Interviewer: The target is the anti-sigma factor antagonist from Candidatus Cloacimonadota: MDLDFKKDNDIGIIKISGRLVVSNAREFKENINKYIEQSRFLVLDLTDMDYIDSLGLGSLINCYKSITENDGDLYIAGLQSKPKTLFQITKAYLIFSIFDNVEEAIASLKQKIFSAVSQS

The starting minibinder is: MSLEELFKEFYEEYEKYMKKNPGDYVGFFRMIIKKFKKELKDDDKDLKEFLVVLDLILEVLEEQAQ

Predicted structure:
């Protein structure tokens, strides 16, 4: 598993490459906690994530819970067909906003942030 | 229970529950978690891991419902 972090203004973009599984879920959590301190609004780019197991999915849900507890949000982009099966089986789609690509996720999240500021 | 049997049972229970209780996701997760915990054996690693995920999903859904 490889992690890359980039910022686009107020949005942090985390790219997850390879496999997200029980054996690396702790390492994932430790790195994500650092990224959450840098941005409350995240896009997970899963374009190059080719596999996920149950505890890997649990780590994504914990990430979502952490960021929303701090009044942030997390969108998913580029979910591939093989990992998508676990999301479907568990009904994890009920939790996450999932987009076909990173650009769409960023655009939607920017719109949400702008709308929240405009209504204050 | 095999992983395939677990997924099939989860799907069938979801479809049955939602026909009678459309949109009640919290109720479904509470029911299915309770059911699977009764079926849990000490050495069933797959069911234990699946339950971890289901519990986390329920926690999020309960927060959204308040």

All structures and outcomes here are computed predictions, not measurements.

With leucine in place of the binder's Phe10 and histidine in place of Leu56, where does the design land relative to the starting baseline?

Designer: Far below it in predicted binding. Phe10, on helix 1, originally rests against the target's Ile89, Thr90 and Lys91, and Leu56, on helix 3, against its Gly58, Ile61 and Asn62. The new design cannot be placed reliably, so the cause is unclear.

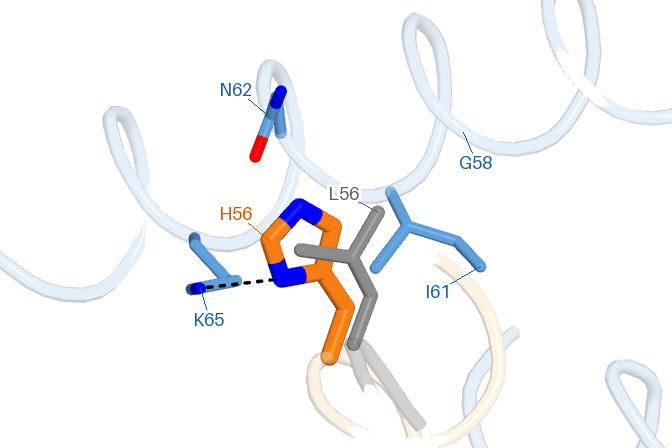
Histidine in place of Leu56 near target Gly58, Ile61, Asn62 and Lys65, with the old side chain gray, the new orange and target residues blue. These views use one predicted model apiece and draw its polar contacts as dashes; a bond that most other predictions lack is treated as absent in the text.

Interviewer: Arginine in place of Phe10, methionine in place of Ile57: good idea or bad?

Designer: Bad; predicted binding drops sharply. Methionine keeps Ile57's contacts with target Ile61, Thr90, Ala92 and Ile95 and adds Lys91, but arginine loses the ring's packing. Its positive charge may sit poorly near that lysine.

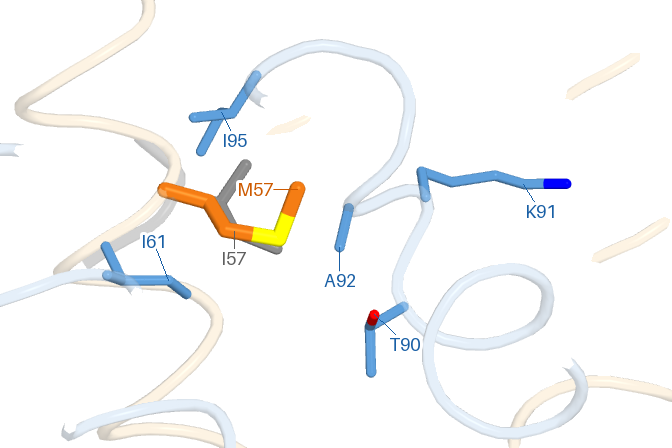
Methionine in place of Ile57, with target Ile61, Thr90, Lys91, Ala92 and Ile95.

Interviewer: How do lysine in place of Glu63 and arginine in place of Gln64 look?

Designer: Promising: predicted binding improves, and this becomes the baseline. Lysine removes a negative charge near target Glu69. Where glutamine only grazes the target, arginine hydrogen-bonds to its Tyr64 and the backbone of Leu94 and Ile95. Either substitution could help anchor the end of helix 3.

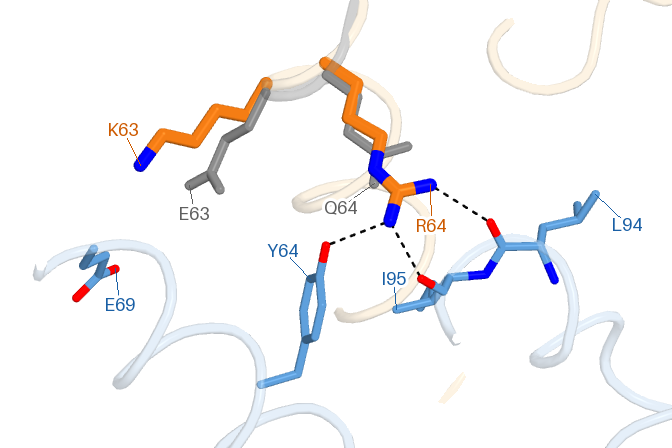
Lysine and arginine in place of Glu63 and Gln64, with target Tyr64, Glu69, Leu94 and Ile95.

Interviewer: Are serine in place of Phe50, methionine in place of Leu56 and glycine in place of Lys63 predicted to strengthen or weaken binding?

Designer: To weaken it greatly. Methionine keeps leucine's partners, but serine loses target Thr90, and binder Val52 leaves target Leu55. Glycine makes no lasting contact and may loosen the helix.

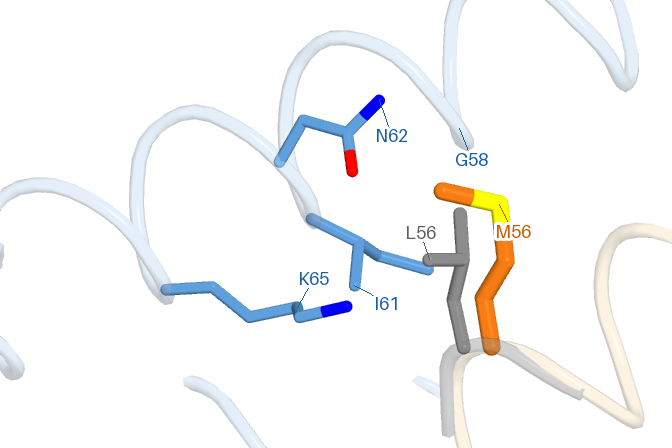
Methionine in place of Leu56, with target Gly58, Ile61, Asn62 and Lys65.

Interviewer: Where does a design with isoleucine in place of Phe29 and aspartate in place of Glu49 land?

Designer: Far below the baseline, as modelled. Phe29, on helix 2, lies against target Lys91 and Leu94, whereas isoleucine only brushes Thr90 and Lys91. Aspartate still meets target Leu55, so the missing ring is the likelier cause.

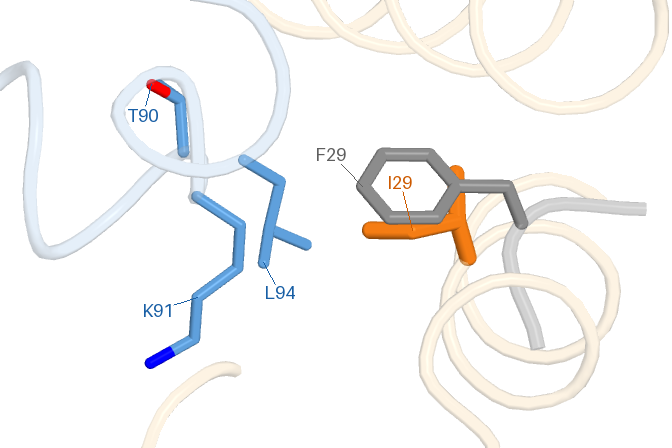
Isoleucine in place of Phe29, with target Thr90, Lys91 and Leu94.

Interviewer: Tyrosine in place of Phe7, glutamine in place of Phe29: good idea or bad?

Designer: Bad; expected binding falls steeply. Tyrosine preserves the contact with target Ile89, but glutamine just skims target Thr90. A flexible polar side chain probably cannot replace the ring's broad nonpolar face.

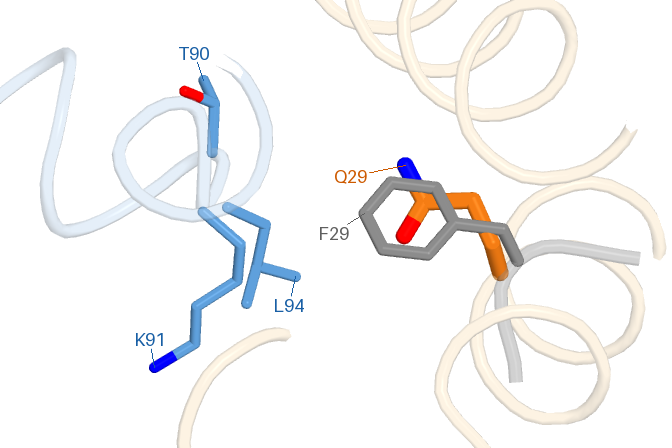
Glutamine in place of Phe29, with target Thr90, Lys91 and Leu94.

Interviewer: How do serine in place of Tyr25 and phenylalanine in place of Val60 look?

Designer: Very poor; predicted binding deteriorates badly, with no dependable bound arrangement. In the baseline, Tyr25 covers target Leu94, and Val60 fits against target Tyr64, Lys65 and Ile95. Serine may be too short, or phenylalanine too bulky.

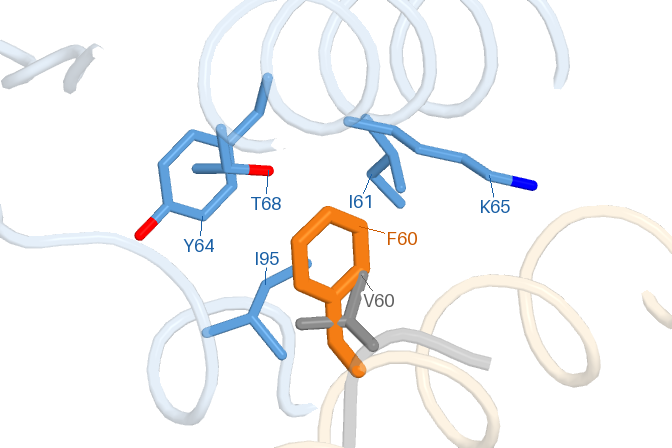
Phenylalanine in place of Val60, with target Ile61, Tyr64, Lys65, Thr68 and Ile95.

Interviewer: Should tyrosine in place of Phe29 and asparagine in place of Phe50 strengthen or weaken binding?

Designer: They are predicted to weaken it. Tyrosine keeps target Leu94 and hydrogen-bonds to the Thr90 backbone, while asparagine bonds to target Ser54. But the original rings' packing against Lys91 and Thr90 goes, and hydrogen bonds that compete with water may not repay that.

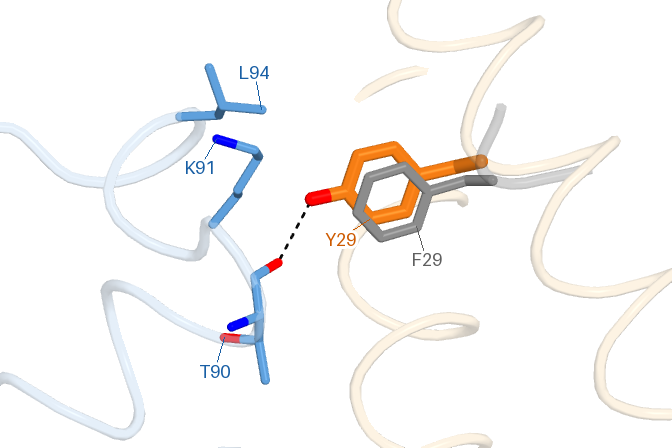
Tyrosine in place of Phe29, with target Thr90, Lys91 and Leu94.

Interviewer: Where do valine in place of Phe29 and tyrosine in place of Glu59 leave the design?

Designer: Far below the baseline in the predictions. It gives up both the Phe29 ring and Glu59's salt bridge to target Lys65. The complex is too uncertain to show what the replacements do.

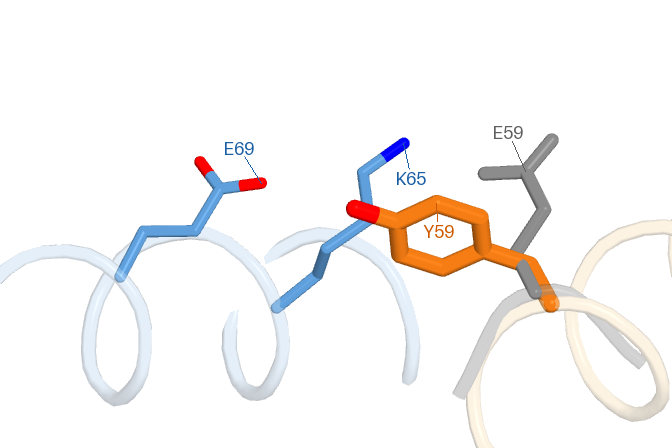
Tyrosine in place of Glu59, with target Lys65 and Glu69.

Interviewer: Tyrosine in place of Phe7, leucine in place of Val60: good idea or bad?

Designer: Bad; computed binding drops. Tyrosine retains target Ile89, leucine retains target Tyr64, Lys65 and Ile95, and binder Glu59 and Leu61 even gain packing. The contacts don't explain this loss.

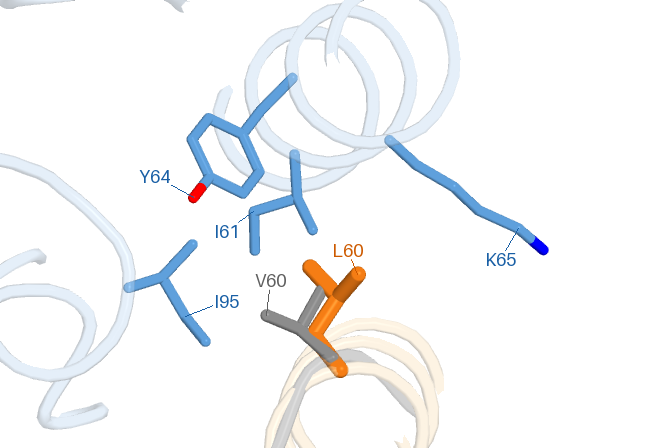
Leucine in place of Val60, with target Ile61, Tyr64, Lys65 and Ile95.

Interviewer: How about aspartate in place of Glu49, tyrosine in place of Phe50 and arginine in place of Leu61?

Designer: Poor; modelled binding is much weaker. Aspartate keeps target Leu55, and tyrosine and arginine add hydrogen bonds to the target backbone at Ile89 and Leu94, respectively. However, binder Phe10 loses target Thr90. The added polar groups may disturb nearby hydrophobic packing.

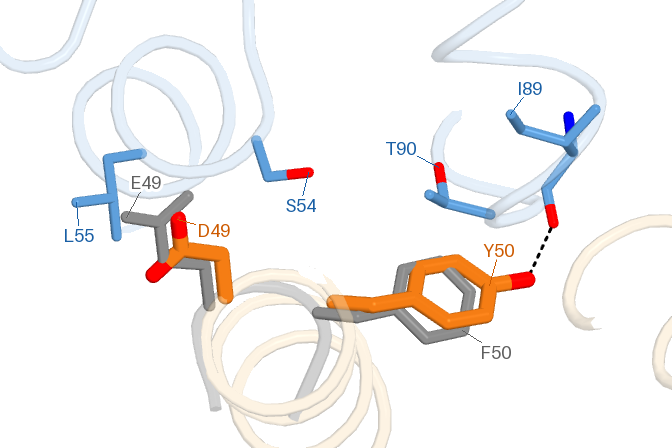
Aspartate and tyrosine in place of Glu49 and Phe50, with target Ser54, Leu55, Ile89 and Thr90.

Interviewer: Are glutamate in place of Tyr11 and leucine in place of Phe36 predicted to strengthen or weaken binding?

Designer: To strengthen it, and both join the baseline. Neither original residue holds a target contact, nor does Leu36, but Glu11 forms a salt bridge from helix 1 to target Lys91. That pairing plausibly explains the gain, though leucine could contribute indirectly.

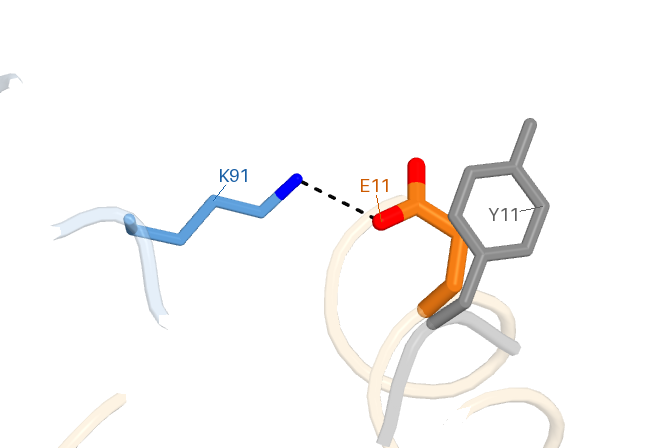
Glutamate in place of Tyr11, with target Lys91.

Interviewer: With valine in place of Phe7, and phenylalanine in place of both Tyr25 and Leu56, where does the design land?

Designer: Far below the baseline in predicted binding. Val7 and Phe25 still meet target Ile89 and Leu94. Phe56 loses target Asn62, and binder Val60 loses target Lys65, suggesting that the larger ring shifts helix 3.

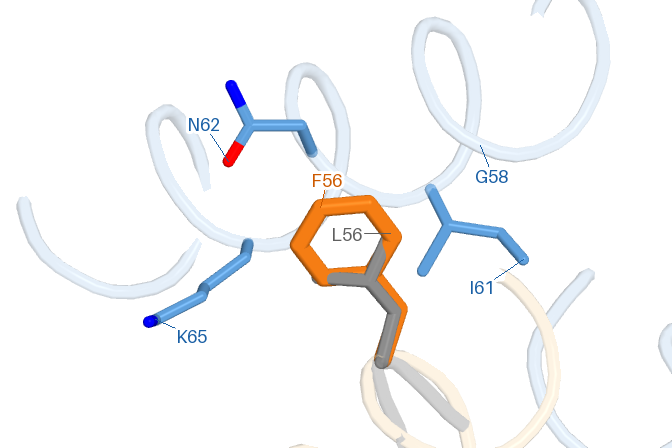
Phenylalanine in place of Leu56, with target Gly58, Ile61, Asn62 and Lys65.

Interviewer: Glycine in place of Leu56, lysine in place of Arg64: good idea or bad?

Designer: Neither, really. Predicted binding holds about steady, and the baseline stays. Lysine keeps the hydrogen bonds to target Tyr64 and Ile95, loses the one to Leu94, and leans on Tyr64. Glycine sheds most of leucine's packing, so either that packing is dispensable or lysine compensates.

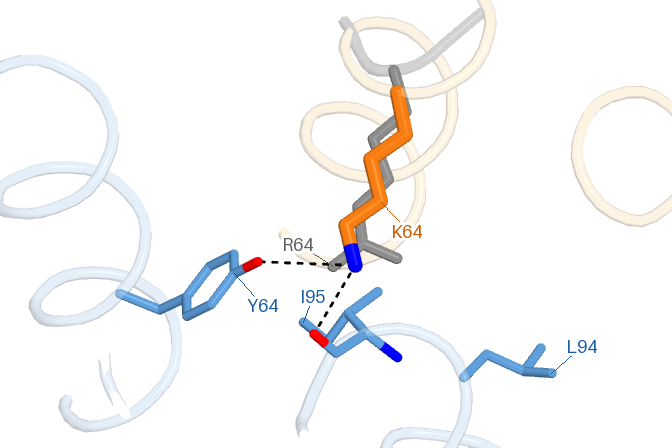
Lysine in place of Arg64, with target Tyr64, Leu94 and Ile95.

Interviewer: How do histidine in place of Leu56 and tyrosine in place of Val60 look?

Designer: Very poor; expected binding falls a long way. Two aliphatic side chains facing the target helix around Ile61 and Lys65 become rings with polar groups. Crowding is plausible, but no trustworthy placement emerges to confirm it.

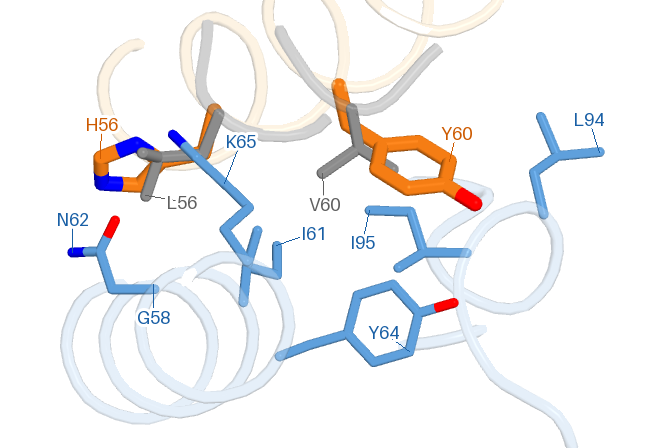
Histidine and tyrosine in place of Leu56 and Val60, with target Gly58, Ile61, Asn62, Tyr64, Lys65 and Ile95.

Interviewer: Should tyrosine in place of both Phe10 and Val60, with tryptophan in place of Glu11, strengthen or weaken binding?

Designer: The prediction is much weaker binding, and the new contacts are unresolved. The salt bridge to target Lys91 is removed, Phe10 beside it gains a hydroxyl, and position 60 again carries a ring. Any of these could contribute.

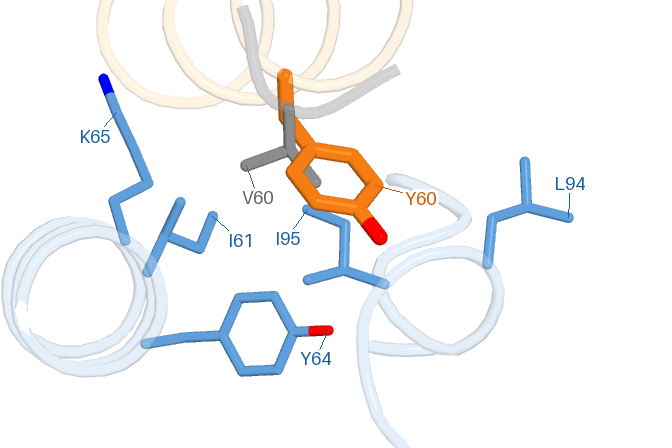
Tyrosine in place of Val60, with target Ile61, Tyr64, Lys65, Leu94 and Ile95.

Interviewer: Where do phenylalanine in place of Tyr14, glutamine in place of Glu15 and glycine in place of Asp43 put the design?

Designer: Above the baseline in predicted binding, so all three are kept. Phe14 rests against target Lys91 as tyrosine does. Position 15 on helix 1 and position 43 in a loop have no stable target contact before or after. The contacts leave this gain unexplained.

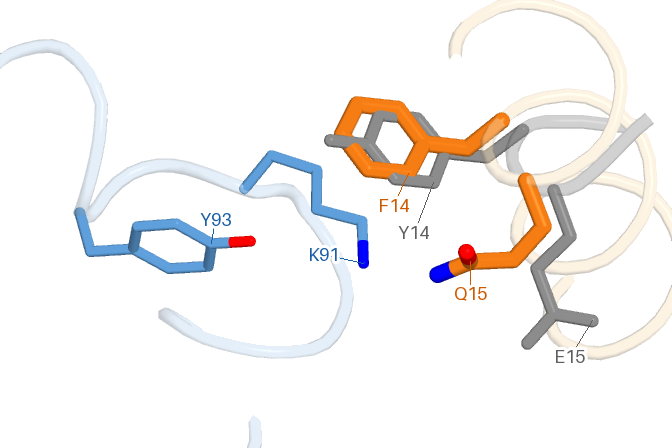
Phenylalanine and glutamine in place of Tyr14 and Glu15, with target Lys91 and Tyr93.

Interviewer: Which design is best overall?

Designer: That one, predicted to bind far better than the start. It carries Glu11, Phe14, Gln15, Leu36, Gly43, Lys63 and Arg64: MSLEELFKEFEEEFQKYMKKNPGDYVGFFRMIIKKLKKELKDGDKDLKEFLVVLDLILEVLEKRAQ

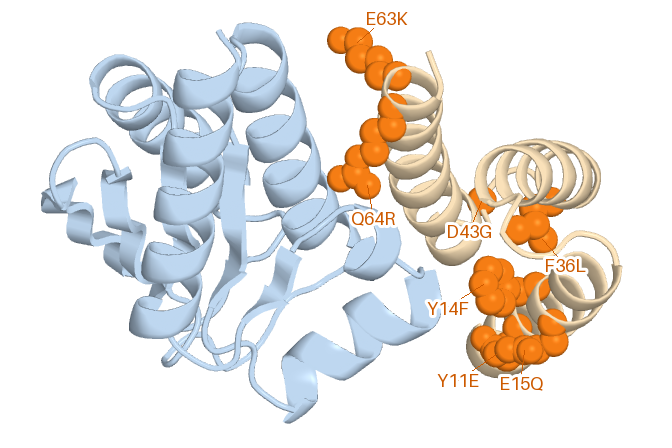
The final complex, with the target pale blue, the binder pale orange and side chains that differ from the start as orange spheres.

Interviewer: What does this target want from a binder?

Designer: The predictions favor a hydrophobic center with matched charges around it. The binder's aromatic residues at 7, 10, 14, 25, 29 and 50 cover the target's Ile89, Thr90, Lys91 and Leu94. Along helix 3, aliphatic Val53, Leu56, Ile57, Val60 and Leu61 meet the surface around target Leu57, Ile61 and Ile95, though Leu56 may be dispensable.

At the edges, they favor glutamates at 11 and 59 for target Lys91 and Lys65, no acid at 63 near target Glu69, and a long, positively charged hydrogen-bond donor at 64.

They disfavor replacing the phenylalanines at 10, 29 and 50, putting rings at 56, enlarging Val60, and trading packing for hydrogen bonds. Every design combines substitutions, so each single-position preference remains an inference.